# Reviewing nanobody substitutions against a Veillonella phage tail assembly protein

The target is a phage tail assembly protein from Veillonella, possibly a single domain of it: METIKLVKPIMINDKEVSELHFDFNKLTSADFFDLEQESRMLGEITPNIVWGAKYRAMVAVKACKEKIKFEDIRDLMTFKDVAKITEAAANFLQFLD

The starting nanobody (VHH), numbered sequentially along its chain, is: QVQLVESGGGLVQPRGSLRLSCAASGFTFDDYFMSWYRQAPGKEREMVSTIGHKGRLTNYSDSVKGRFTISRDNAKNTVYLHMNSLKPEDTAVYYCNALNLPGLPWGQGTQVTVSS

Backbone model:
């Protein structure tokens, strides 16, 4: 479980949220492939999918305990908060254990 | 029962407009990207447009960009396709789909015919 404190709180389902909690270990092999398809439908063009910015964001969305969506990341978060969230997903995808 | 019902098709003259609707039931609509596809006679089904969970992120095929607008109303479990400046090559059966919903068959679609 990873906790990320937001630089700027965001509104999720009419609640103010200042921290997000991620459980990357709950992701399945089906999630690996399904999230690629979803990111490609939104214009992700990176050939090696684990490097794709939209893919990494979608991985974080799936792992997040708070019910965020990709558009919450895209439209509500600061640049720094997006960078933190996508870096967390990137570290998981690299299997750095 | 998971169900998607397309409607709003018809016969229209070139440069005309139509609004397609897709009513969804039996699943949590807000959790899925929604898409429109079309299939012309003798051709493969092709993606037309996709819309994200909250309706603010959209993508369009090059052939319809600037002419078609996808939207969704999550309160009504409905996705729409507003088609403007229609051309004879837009003639097809139009289908909606919920991306990655297990076991969802294609519906009957709605026929759009643009007279030449």

All structures and outcomes here are computed predictions, and none has been tested experimentally.

## S35T

The first mutant adds a methyl group to binder S35 in CDR1. The starting design has no reliable pose, so the serine has no contacts to assign. Judged against this parent sequence, S35T confers essentially no change in predicted binding. T35 only grazes target M41, probably too lightly to matter, and is not kept.

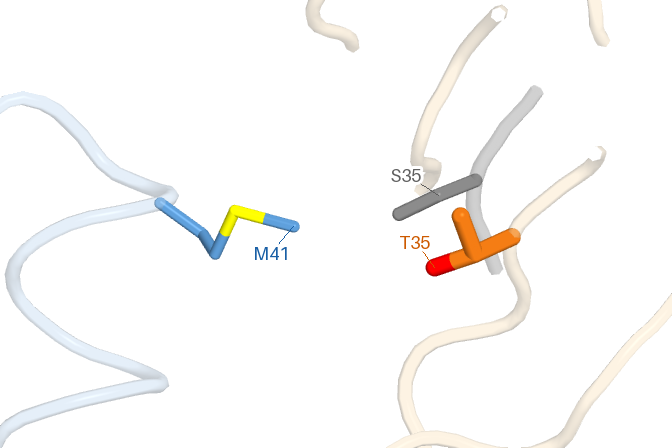
S35T beside target M41, with the old side chain gray, the new one orange and target residues blue. Throughout, dashed lines are the polar contacts of just the one model drawn; the text follows the consensus of the predictions, so the two can differ.

## F33V/G52K

This mutant shrinks binder F33 in CDR1 and puts a long, positive side chain at G52 in CDR2. Neither original residue has a defined partner. Predicted binding, given F33V/G52K, drops. The mutant also lacks a dependable pose, so contacts cannot explain the decline, and the parent sequence stands.

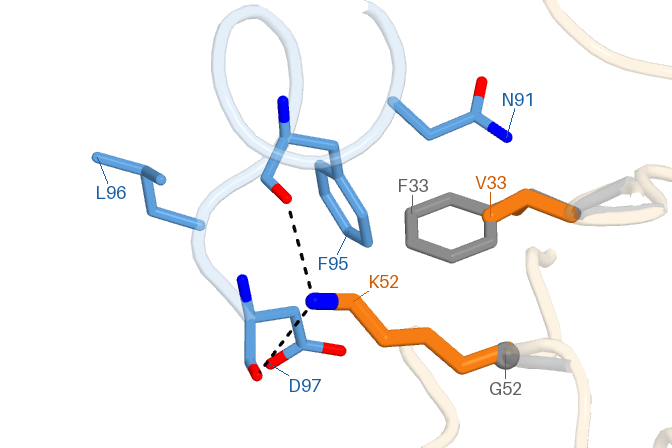
F33V/G52K near target N91, F95, L96 and D97, with the old binder laid onto the new pose.

## L99T

Binder L99 in CDR3, also without assignable contacts, becomes a smaller, more polar threonine. Think of L99T as a neutral edit for predicted binding. The model still cannot place the nanobody with confidence, and the substitution is set aside.

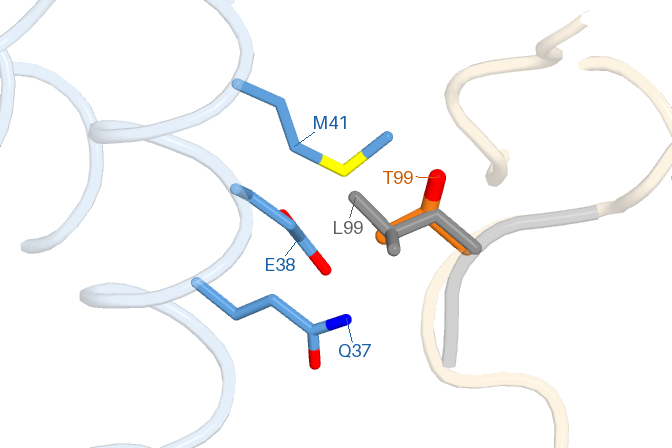
L99T with target Q37, E38 and M41.

## F33Y/L99M

Here binder F33 gains a hydroxyl and L99 becomes a flexible, unbranched methionine, again with no earlier contacts to compare. Judged against the parent sequence, F33Y/L99M confers greatly improved predicted binding.

A defined interface appears on a target helix: Y33 rests against its E38 and L42, and M99 against its E38 and M41. Tyrosine plausibly suits this mix of charged and nonpolar surface, while methionine can bend to fit it. Neither substitution is tried alone, so they share the credit. This mutant becomes the parent sequence.

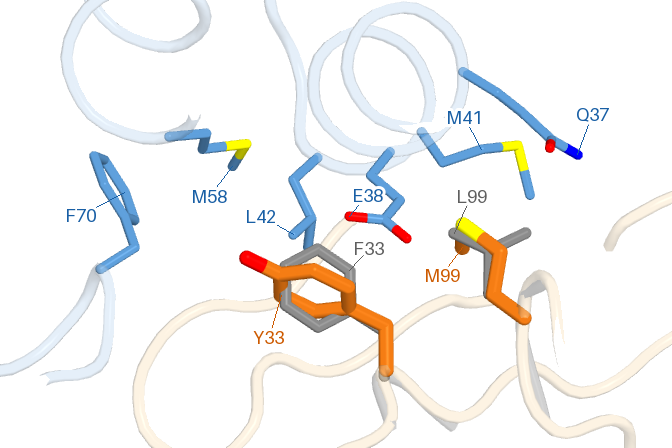
F33Y/L99M among target Q37, E38, M41, L42, M58 and F70.

## N59D

Binder N59 in CDR2 hydrogen bonds to the backbone of target M41 and lies against target L42. Predicted binding, given N59D, drops sharply, and the pose becomes uncertain. Aspartate is about the same size, so the likely problem is a negative charge pressed against nonpolar side chains and backbone carbonyls. The parent sequence stays.

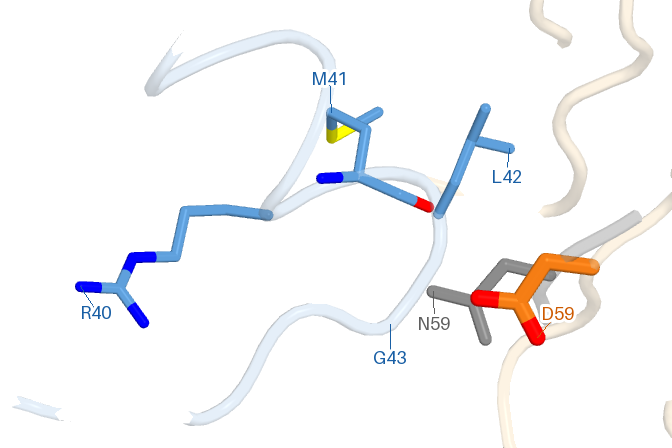
N59D with target R40, M41, L42 and G43.

## K54T

Binder K54 in CDR2 lies along target K69 and E71, forms a salt bridge with target D72, and hydrogen bonds through its backbone to E71. Think of K54T as a large downgrade to predicted binding. No reliable pose remains, and the mutant is discarded. Threonine keeps the backbone groups but has neither the reach nor the charge of lysine, which suggests that this acidic patch rewards a long, basic side chain.

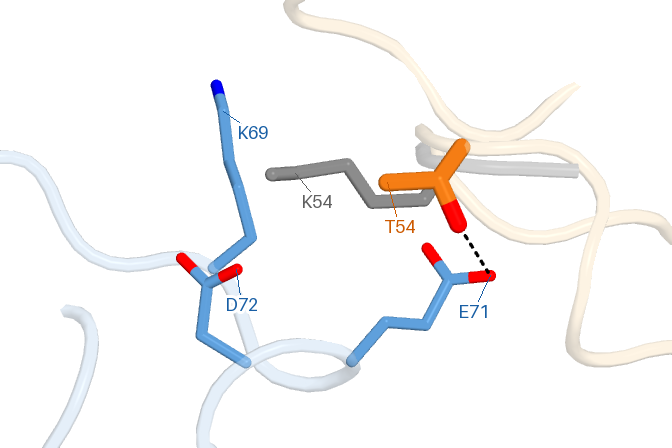
K54T with target K69, E71 and D72.

## Y33F/N100T

Binder Y33, which sits against target E38 and L42, reverts to phenylalanine. Binder N100 in CDR3, which touches target D34 and hydrogen bonds to its backbone and to target Q37 and E38, becomes threonine. Judged against the parent sequence, Y33F/N100T confers greatly diminished predicted binding. The pose is lost and the pair is dropped. The missing tyrosine hydroxyl, the missing asparagine amide or both could be responsible.

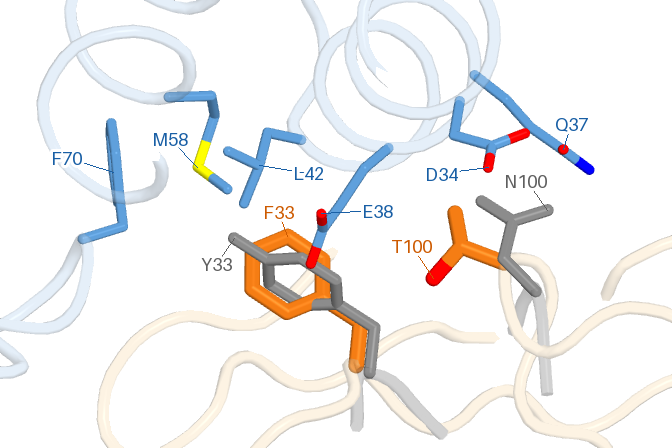
Y33F/N100T among target D34, Q37, E38, L42, M58 and F70.

## R56M/N100G

Binder R56 in CDR2 lies against target E71 and D75, with a salt bridge to D75 and a hydrogen bond from its own backbone to E71. It becomes methionine, while binder N100 loses the side chain that meets target D34, Q37 and E38. Predicted binding, given R56M/N100G, falls steeply, leaving no trustworthy pose. Both substitutions remove hydrogen bond donors facing acidic surface, a plausible cause that cannot be pinned on either one. Neither is kept.

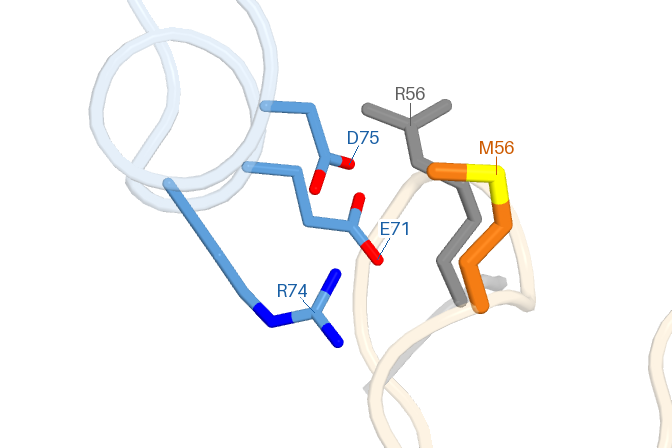
R56M with target E71, R74 and D75.

## Y33F/N100G

This mutant removes the hydroxyl of binder Y33, beside target E38 and L42, along with the side chain of binder N100, beside target D34, Q37 and E38. Think of Y33F/N100G as a major downgrade to predicted binding. The model again finds no settled arrangement, and the parent sequence holds. Every mutant lacking N100 fares badly, which hints that its amide matters, but each carries a second substitution.

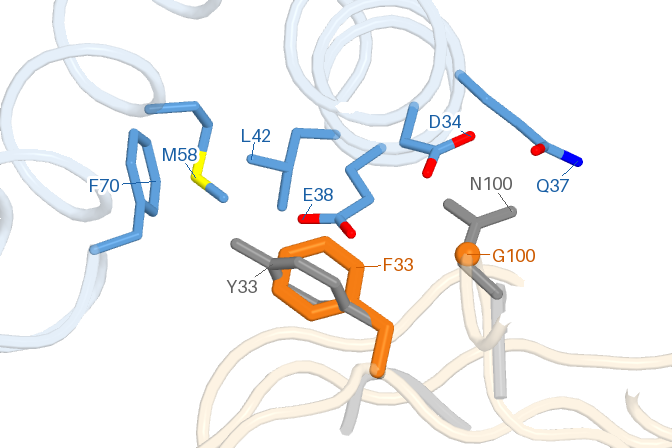
Y33F/N100G among target D34, Q37, E38, L42, M58 and F70.

## N59V

Binder N59, which touches target L42 and hydrogen bonds to the backbone of target M41, now becomes valine. Judged against the parent sequence, N59V confers improved predicted binding.

V59 gives up the hydrogen bond but stays against L42, and binder R56 gains a hydrogen bond to the backbone of target E71. With valine ahead of asparagine and aspartate far behind, nonpolar contact seems to be worth more here than the original hydrogen bond. N59V joins the parent sequence.

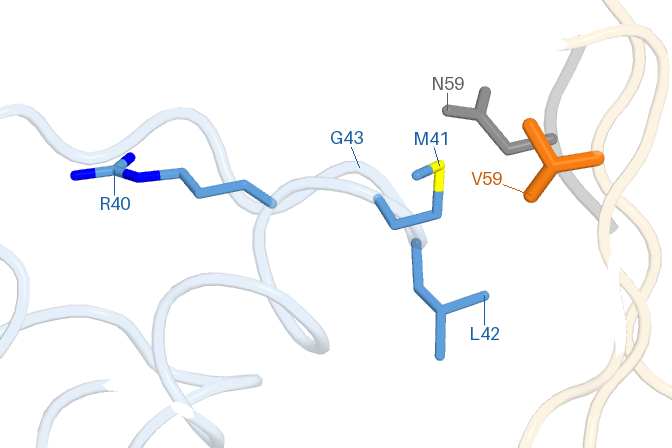
N59V with target R40, M41, L42 and G43.

## D31N/G55N

Binder D31 in CDR1 forms a salt bridge with K69 in a target loop, and binder G55 in CDR2 just brushes target E71. Both become asparagine. Predicted binding, given D31N/G55N, drops sharply, and the pose is no longer dependable. Neutralizing D31 rules out its salt bridge, while a side chain at position 55 may crowd the target or alter the CDR2 turn. Either could explain the result, and both are left behind.

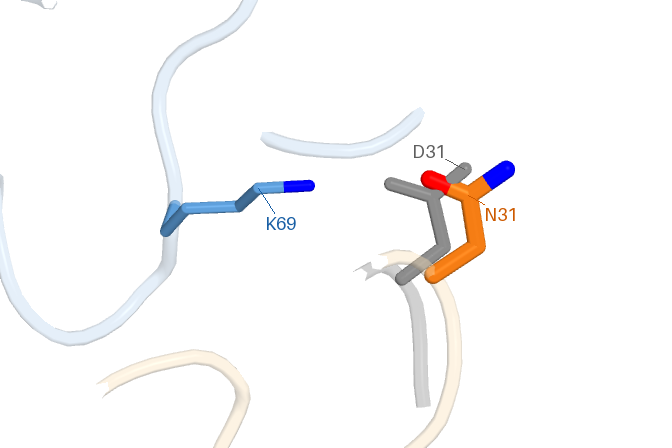
D31N with target K69.

## D30S

Binder D30 in CDR1, in only marginal contact with target K69, becomes serine. Think of D30S as a neutral edit for predicted binding. S30 makes the same glancing contact, so the charge at this position appears dispensable. The parent sequence keeps D30.

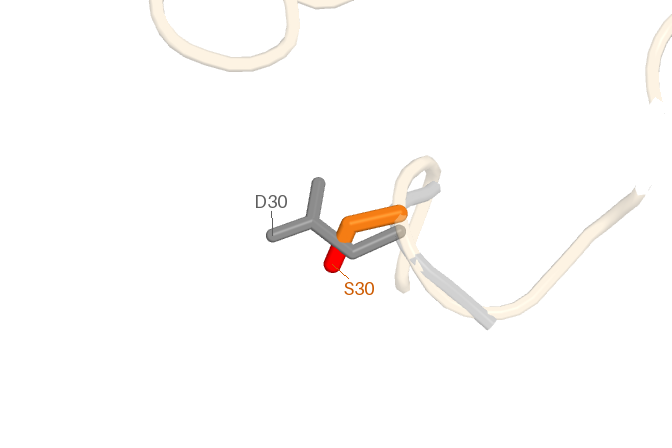
D30S, with no target residue close enough to be drawn.

## L57K/V59I

Binder L57 in CDR2 nestles among target L42, F70, E71 and R74, and its backbone hydrogen bonds to E71. It becomes lysine, while binder V59, against target L42, grows to isoleucine. Judged against the parent sequence, L57K/V59I confers greatly diminished predicted binding. With no credible pose, the mutant is dropped. Lysine probably fits poorly between nonpolar residues and a positive arginine, although crowding by isoleucine cannot be excluded.

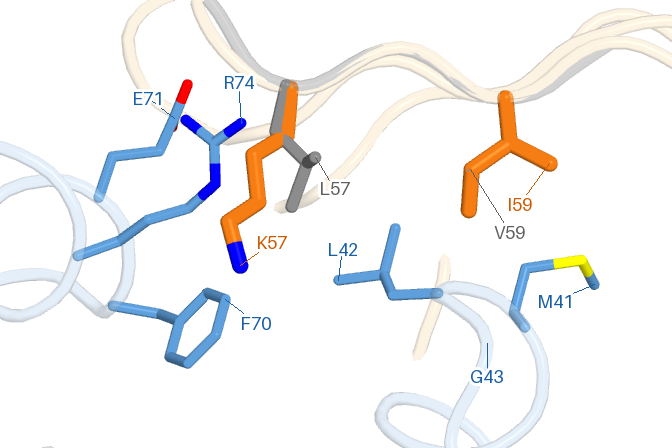
L57K/V59I laid onto the earlier design's pose, near target M41, L42, F70, E71 and R74.

## D31Y/T50E

Binder D31, the salt bridge partner of target K69, becomes tyrosine. Binder T50 in CDR2, which rests on target M41, becomes glutamate. Predicted binding, given D31Y/T50E, falls steeply, and the model loses confidence in the pose. The pair removes a complementary charge and sets a new one against methionine, and either may be costly. The parent sequence is unchanged.

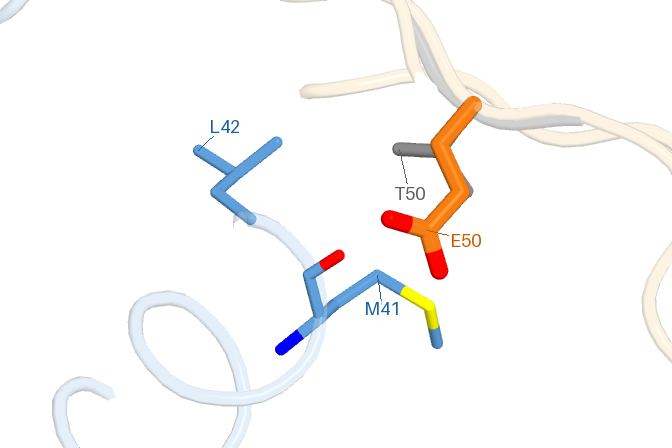
T50E laid onto the earlier design's pose, near target M41 and L42.

## G55D/L57Q

Binder G55, at the edge of target E71, becomes aspartate. Binder L57, among target L42, F70, E71 and R74, becomes glutamine. Think of G55D/L57Q as a large downgrade to predicted binding. No firm pose emerges, and neither substitution is retained. Aspartate may be repelled by the target's acidic patch, and glutamine may supply less nonpolar contact than leucine, but the effects are not separated.

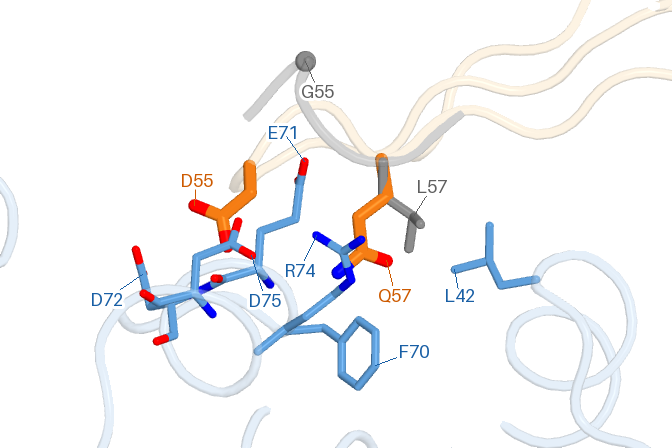
G55D/L57Q laid onto the earlier design's pose, near target L42, F70, E71, D72, R74 and D75.

## G52T/G103D

Binder G52 in CDR2 scarcely reaches target E71, and binder G103 in CDR3 has no consistent contact with the target. Judged against the parent sequence, G52T/G103D confers improved predicted binding.

T52 fits against target L42 and E71 and hydrogen bonds to E71, a pairing that suits threonine's methyl and hydroxyl groups. Its neighbors adjust: binder R56 adds a salt bridge to target D72, V59 shifts from target L42 to M41, and L57 gives up both L42 and its backbone hydrogen bond to E71. D103 still has no stable partner, so the contacts point toward T52, though no mutant isolates it. Both substitutions enter the parent sequence.

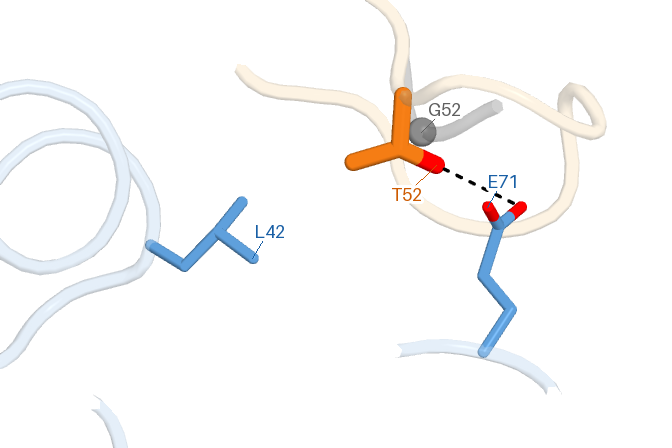
G52T with target L42 and E71.

## T50W/H53N

Binder T50, against target M41, becomes a bulky tryptophan. Binder H53 in CDR2, which leans on target K69 and hydrogen bonds through its backbone to target E71, becomes asparagine. Predicted binding, given T50W/H53N, drops sharply, with no reliable pose. Tryptophan may not fit the available space, or the loss of histidine's ring may loosen the contact with K69. The pair is discarded.

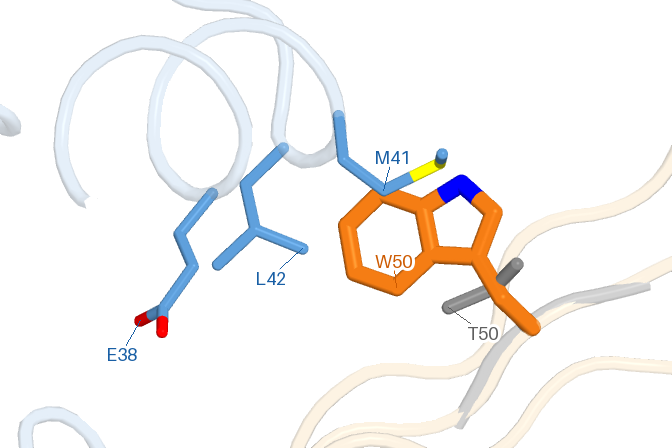
T50W laid onto the earlier design's pose, near target E38, M41 and L42.

## Y33H/T52L

Binder Y33, against target E38 and L42, becomes histidine. Binder T52, which touches target L42 and hydrogen bonds to target E71, becomes leucine. Think of Y33H/T52L as a major downgrade to predicted binding. The pose becomes uncertain, and the parent sequence stays. Histidine offers a smaller ring, and leucine adds bulk while removing a hydroxyl, so either could spoil the fit around L42.

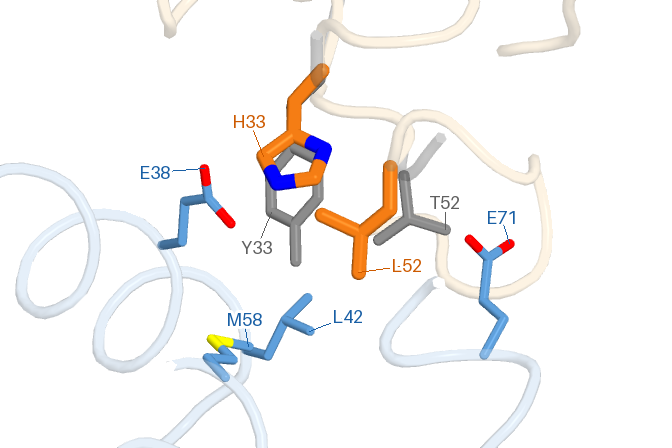
Y33H/T52L laid onto the earlier design's pose, near target E38, L42, M58 and E71.

## What the target wants from a binder

The best design carries F33Y/G52T/N59V/L99M/G103D. It has a confidently modelled interface and far better predicted binding than the start.

Its sequence is: QVQLVESGGGLVQPRGSLRLSCAASGFTFDDYYMSWYRQAPGKEREMVSTITHKGRLTVYSDSVKGRFTISRDNAKNTVYLHMNSLKPEDTAVYYCNAMNLPDLPWGQGTQVTVSS

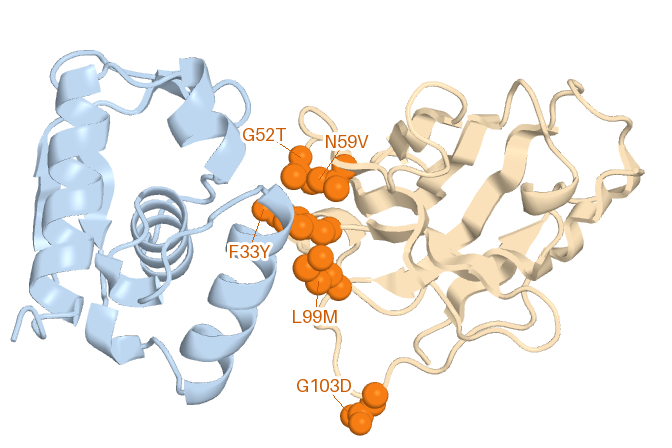
The whole final complex, with the target pale blue, the binder pale orange and the side chains that differ from the start as orange spheres.

The predictions favor covering target M41 and L42 with uncharged side chains. Binder Y33 and T52 meet L42, while T50, V59, M99 and framework M47 gather around M41. Y33 and M99 also cover target E38, and N100 supplies a hydrogen bond to the backbone of target D34. Binder L57 provides nonpolar contact with target F70 and R74.

At the acidic patch of target E71, D72 and D75, the predictions favor long, basic side chains at binder positions 54 and 56 and a small hydroxyl-bearing residue at 52. The backbone of binder residues 53 to 56 hydrogen bonds to E71, so the shape of CDR2 probably matters too. Nearby, target K69 pairs with acidic binder D31 and rests against H53.

The clearest things to avoid, each shown by a single substitution, are a negative charge at binder position 59 and a short, neutral replacement for K54. Paired substitutions argue less directly against replacing D31, Y33, H53, G55, R56 or N100, making position 57 polar, or adding bulk or charge at 50 and 52. Binder position 30 appears to tolerate serine, and the value of D103 remains unresolved.